# Editing a minibinder against a bacteriocin immunity protein

The target was a bacteriocin immunity protein from Lactobacillus acetotolerans.

Target sequence: MKKNTDKQLLNDINLALKDNINDKERAVLTDAKQRLEKKKYALRIRRDIELELRPMAVSGKLTKSVGKIYLKIINGEYNDGGIFSGMLNAPGNDMW

Starting binder: NKESYEEEIKLIIKAAIRTLRRAYRVIREGRRRNRRRVIREIITELIVLITMLIRIIKEILDQ

Here is the predicted structure of the unmutated complex.
Amino acid sequence: MKKNTDKQLLNDINLALKDNINDKERAVLTDAKQRLEKKKYALRIRRDIELELRPMAVSGKLTKSVGKIYLKIINGEYNDGGIFSGMLNAPGNDMW
Amino acid sequence: NKESYEEEIKLIIKAAIRTLRRAYRVIREGRRRNRRRVIREIITELIVLITMLIRIIKEILDQ
Repeated sequence: MKKNTDKQLLNDINLALKDNINDKERAVLTDAKQRLEKKKYALRIRRDIELELRPMAVSGKLTKSVGKIYLKIINGEYNDGGIFSGMLNAPGNDMW
Repeated sequence: NKESYEEEIKLIIKAAIRTLRRAYRVIREGRRRNRRRVIREIITELIVLITMLIRIIKEILDQ
């Protein structure tokens, strides 16, 4: 079980659920919370969060705490280092 | 508060750097299947990041 990154995501979700968030944000995060508590596959859960929140992100409607989760997902802060290390196509050039 | 904005700005900058690295890789590699979809995803993420920055700027100006 990939406890540290999954635990970090679950903690961030629980904090965001305490904020005044809209119904769509709450639905997305509640579903993700339940799936994480059942030890479902976290990569799919993170992708589902990203895809469901993206329309609100584009229109500027994300609450700050939810937007932080979105940013951390796209930045790979919840990822396993080993899996995404192998997926990074590092060309050996200067990475800005 | 200030610390909240600073953290959010750092996350946005990190995301922008990752997105621009992805754009650079797509341009250099040239022959990807799904190139149009990847470019659309990159543009969408840049729009998200710009939108978040505009929101922060407006909040700072309202102080």

All structures and effects on binding were computed predictions, not measurements.

## The contact faces of the two binder helices

The first variant changed the starting binder, the initial template, from L to Q at position 11 and E to S at position 59. L11 had packed against target K68, L71 and K72, while E59 only grazed target K64. Predicted affinity was lower. Q11 kept L71 and added a hydrogen bond to target N75, but the pose shifted, and binder E7 and K14 lost their salt bridges. Losing leucine's nonpolar surface was a plausible cause, though the edits were not separated.

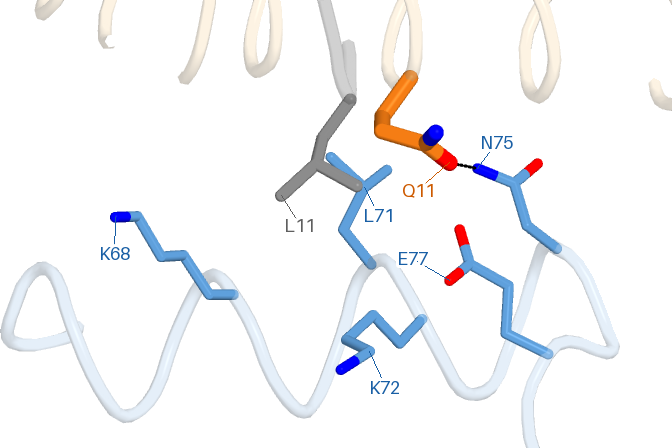
L to Q at position 11 near target K68, L71, K72 and N75, with the old side chain gray, the new one orange and target residues blue. Each close-up shows one of several predicted models, with close polar atoms joined by dashes; the text counts only contacts that most of the models share.

Next came E to W at position 45, in the second helix. E45 had a salt bridge to target R54, a hydrogen bond to Y70 and packing against I74, but lay near the like-charged E50. The variant scored level with the template. W45 kept I74 and hydrogen-bonded to E50, while the first helix lost some packing, so gains and losses may have cancelled.

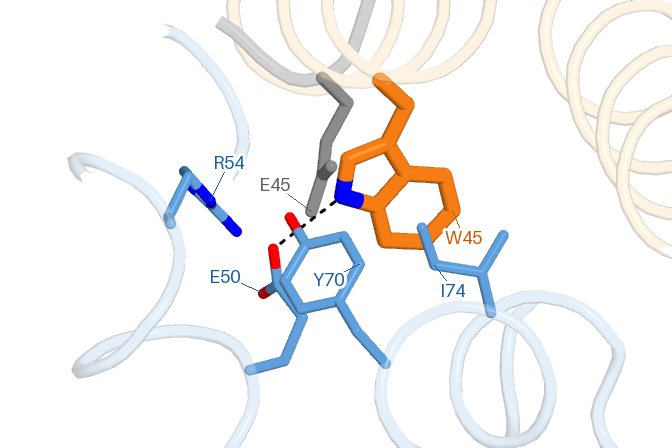
E to W at position 45, with target E50, R54, Y70 and I74.

R to Q at position 21 replaced an arginine that brushed target W96. Predicted affinity was essentially unchanged. Q21 made no lasting contact, suggesting that the original one mattered little.

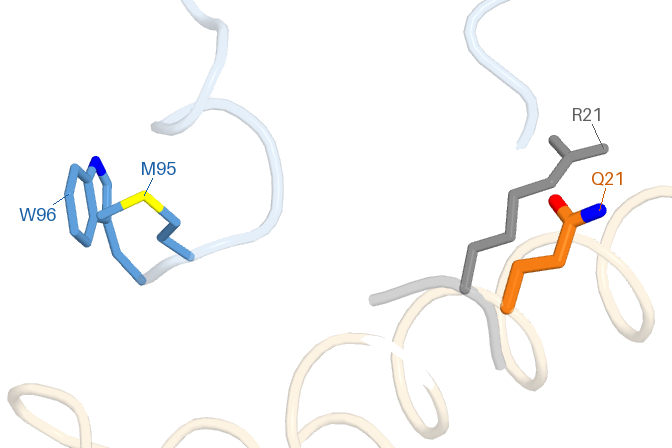
R to Q at position 21, near target M95 and W96.

Another variant combined E to I at position 8 with E to T at position 45. E8 had rested against target K64, and E45 lay among target E50, R54, Y70 and I74. The pair came out ahead in the prediction and became the template. I8 still packed on K64, T45 kept only I74, and binder T51 gained a hydrogen bond to the backbone of target V58. Isoleucine may have suited the lysine's hydrocarbon stem, and threonine may have relieved repulsion from E50 without tryptophan's bulk, but neither edit was tested alone.

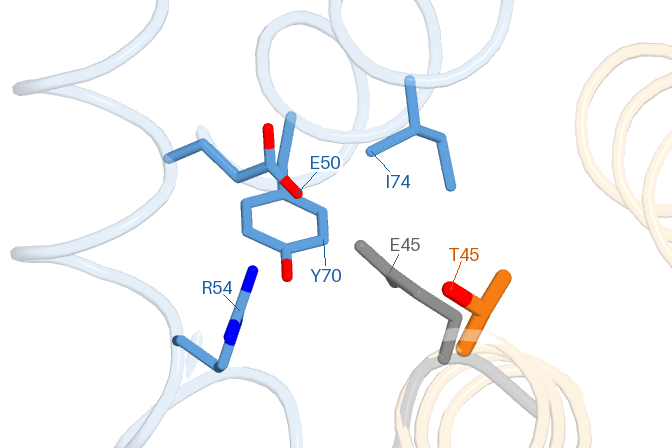
E to T at position 45, with target E50, R54, Y70 and I74.

## Around target L71 and V58

I to T at position 12 altered a residue that packed against target L71. The edit was computed to be unfavorable. T12 scarcely reached the leucine, and was probably too small and polar to cover it.

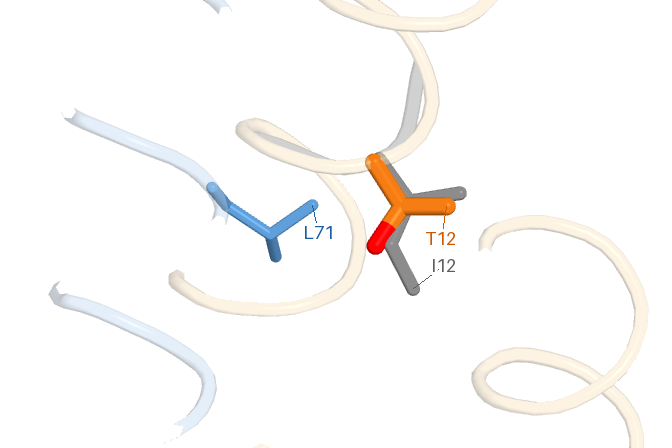
I to T at position 12, beside target L71.

At position 8, where isoleucine leaned on target K64, the edit was I to W. This variant scored below the template. The ring spread across target K64, G67, K68 and L71, but binder I12 lost its packing on L71. As in the previous variant, loosening that pairing appeared costly, even with broader contact nearby.

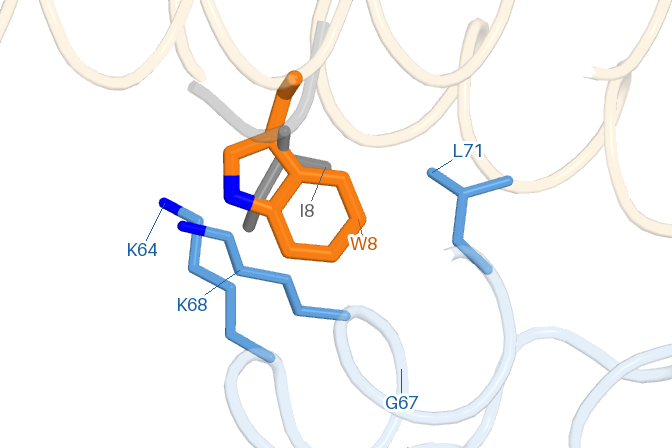
I to W at position 8, with target K64, G67, K68 and L71.

V to A at position 48 trimmed a side chain that touched target A57, V58 and Y70. Predicted affinity was higher, and this became the template. A48 gave up Y70 but kept A57 and V58. Binder I47 and T51 now packed on target V58, and binder E41 on target R54. The smaller residue probably let the second helix settle more snugly.

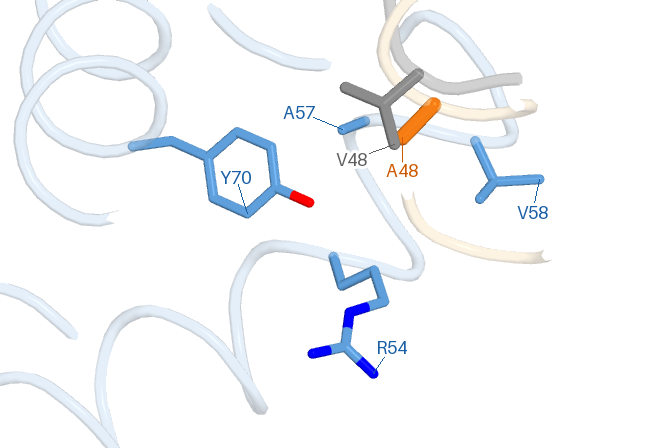
V to A at position 48, with target R54, A57, V58 and Y70.

## The patch at target R47 and R54, and outlying positions

E to D at position 41 was paired with D to N at position 62. E41 had formed a salt bridge with target R47 and packed on R54 and W96, while binder D62 had no stable contact. The pair was computed to be neutral and was not kept. D41 bridged to both arginines but lost the packing, apparently an even trade, and N62 stayed clear of the target.

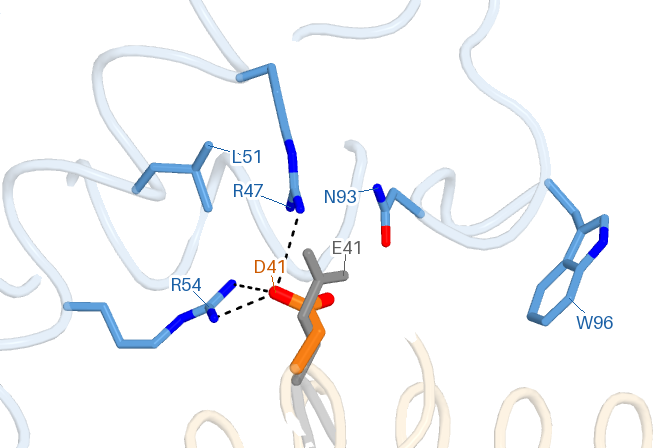
E to D at position 41, with target R47, R54 and W96.

E to D at position 41 was then combined with I to V at position 39, a residue with no steady hold on the target. The prediction again came out even. D41 paired with target R47 and R54 but also approached the like-charged E50, and V39 added no contact.

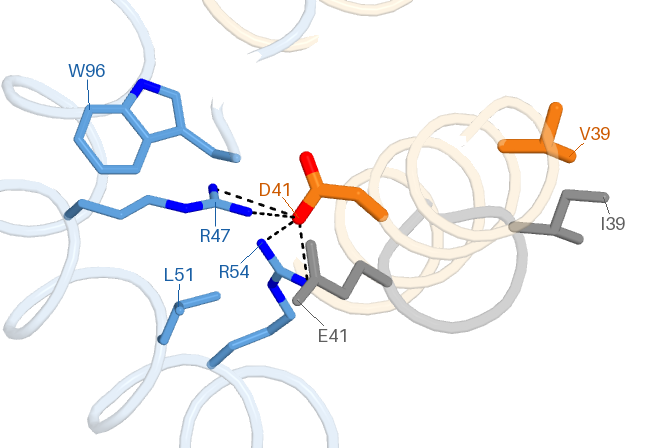
E to D at position 41 and I to V at position 39, with target R47, R54 and W96.

I to R at position 17 and I to V at position 39 changed residues that both lay off the interface. Predicted affinity held steady. Neither replacement engaged the target, which likely explained the tolerance.

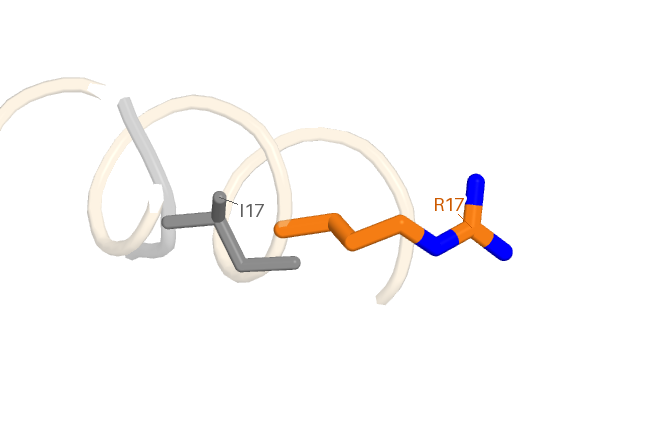
I to R at position 17, with no target residue near enough to draw.

The next variant carried R to Q at position 25 and E to K at position 41. R25 had a salt bridge to target D94, and E41 one to target R47. It scored about the same as the template. Q25 merely skimmed target N89. K41 paired with target E50, packed on R54 and W96 and hydrogen-bonded to the M95 backbone, perhaps offsetting the lost bridges and its repulsion from R54.

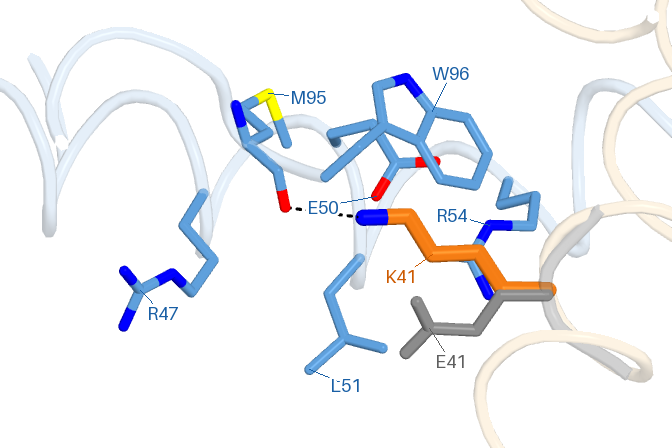
E to K at position 41, with target R47, E50, R54, M95 and W96.

R to I at position 37 accompanied E to R at position 41. Both old residues lay near target R47, with R37 matching its charge and E41 opposing it. The result was computed to be neutral. I37 left the interface, while R41 sat near target R47 and R54, packing on them and W96 and bonding to the M95 backbone. This patch of mixed charges seemed able to accommodate either sign.

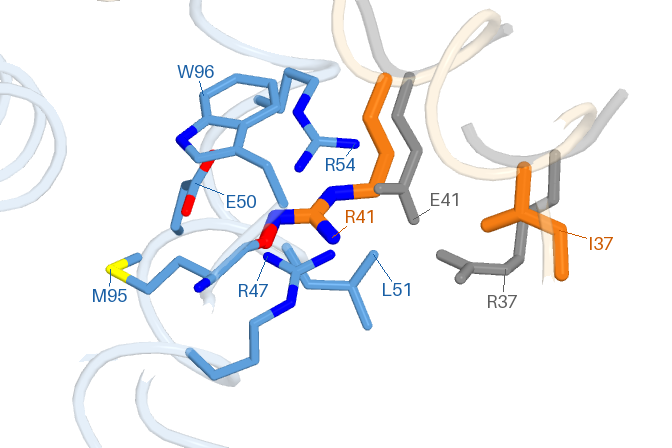
E to R at position 41 and R to I at position 37, with target R47, E50, R54, M95 and W96.

## The target loop at G60 and its surroundings

R to L at position 55 was tried with E to D at position 59. R55 had hydrogen-bonded to the backbone of target G60 and L62, and E59 had a salt bridge to target K64. The variant came out level in the prediction. L55 kept only packing on G60 and D59 preserved the bridge, so the backbone bonds appeared dispensable.

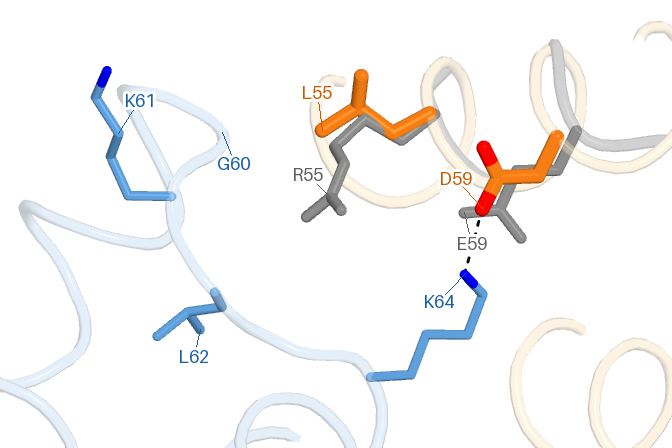
R to L at position 55 and E to D at position 59, with target G60, K61, L62 and K64.

K to A at position 58 shortened a binder side chain with no persistent target contact. Predicted affinity barely moved, consistent with A58 also making none.

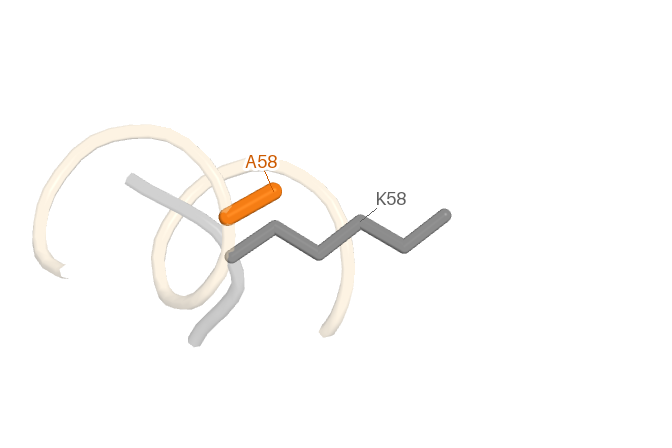
K to A at position 58, with no target residue within drawing range.

## Along the target helix from K64 to N75

I to L at position 8 came with L to I at position 49. I8 had packed on target K64, and L49 lightly touched target L71. The variant scored alongside the template. L8 reached both K64 and K68, I49 lost contact, and binder E7 stopped packing on K68. Leucine seemed an acceptable size at position 8, where tryptophan had displaced a neighbor's contact.

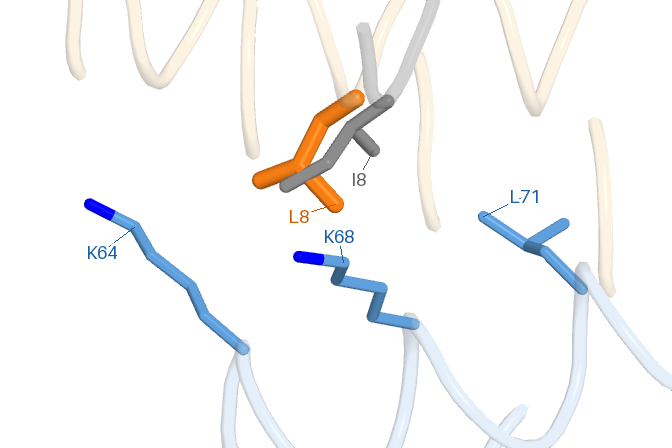
I to L at position 8, with target K64, K68 and L71.

I to V at position 12 was combined with A to F at position 15. I12 had covered target L71, and A15 had packed on target I74, with a backbone hydrogen bond to N75. Predicted affinity was far lower. No reliable pose emerged, so new contacts could not be read. Phenylalanine may have been too large for alanine's space, though shortening residue 12 could also have contributed.

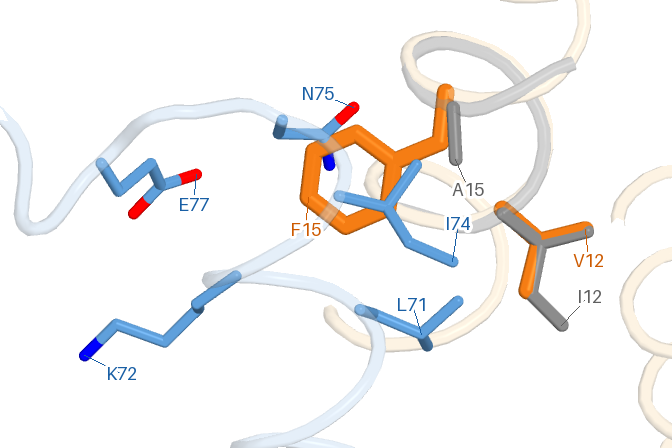
A to F at position 15 and I to V at position 12, overlaid on the template's pose, with target L71, K72, I74 and N75.

## Beside target R54

E to D at position 41 was also tested alone, replacing the glutamate that bridged to target R47 and packed on R54 and W96. The edit was computed to be neutral and was not kept. D41 bridged to R54 but lay near target E50, and binder T44 swapped its packing on R54 for a hydrogen bond. The contacts seemed to rearrange without net benefit.

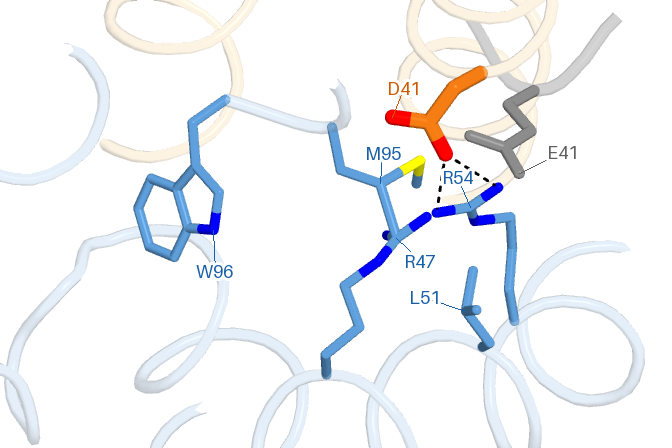
E to D at position 41, with target R47, R54, M95 and W96.

## What the predictions favored

The best design carried E to I at position 8, E to T at position 45 and V to A at position 48. It scored far above the starting binder, with a confidently predicted interface.

Final binder: NKESYEEIIKLIIKAAIRTLRRAYRVIREGRRRNRRRVIREIITTLIALITMLIRIIKEILDQ

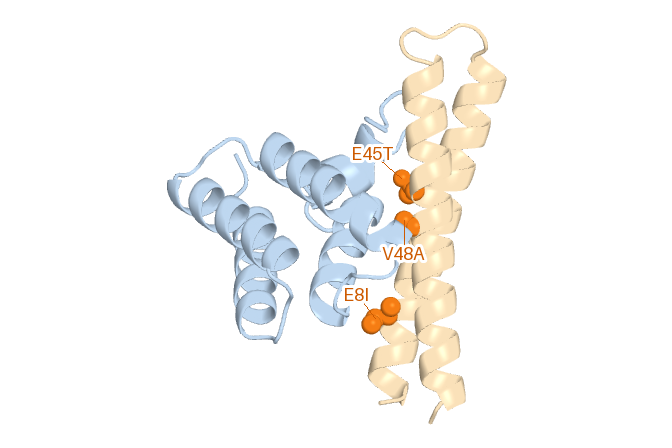
The final complex, with the target pale blue, the binder pale orange and side chains changed from the start as orange spheres.

The predictions favored a close, largely nonpolar fit. On the binder's first helix, that meant a medium aliphatic residue at position 8 against target K64, leucine at 11 and isoleucine at 12 over target L71, and probably a small residue at 15 beside target I74 and N75. On the second helix, alanine at 48 was preferred to valine, with binder I47 and T51 closing on target V58. Small, uncharged threonine at 45 belonged to a favorable pair of edits. Binder M52, never varied, packed on target A57, G67, Y70 and L71.

The substitutions to avoid were tryptophan at 8, threonine at 12 and, with less certainty because they came in pairs, glutamine at 11 and phenylalanine at 15. Position 41 accepted either charge, and the edits at 17, 21, 25, 37, 39, 49, 55, 58 and 62 came with little change in predicted affinity. Snug packing around target L71 and V58 appeared to matter more than additional salt bridges.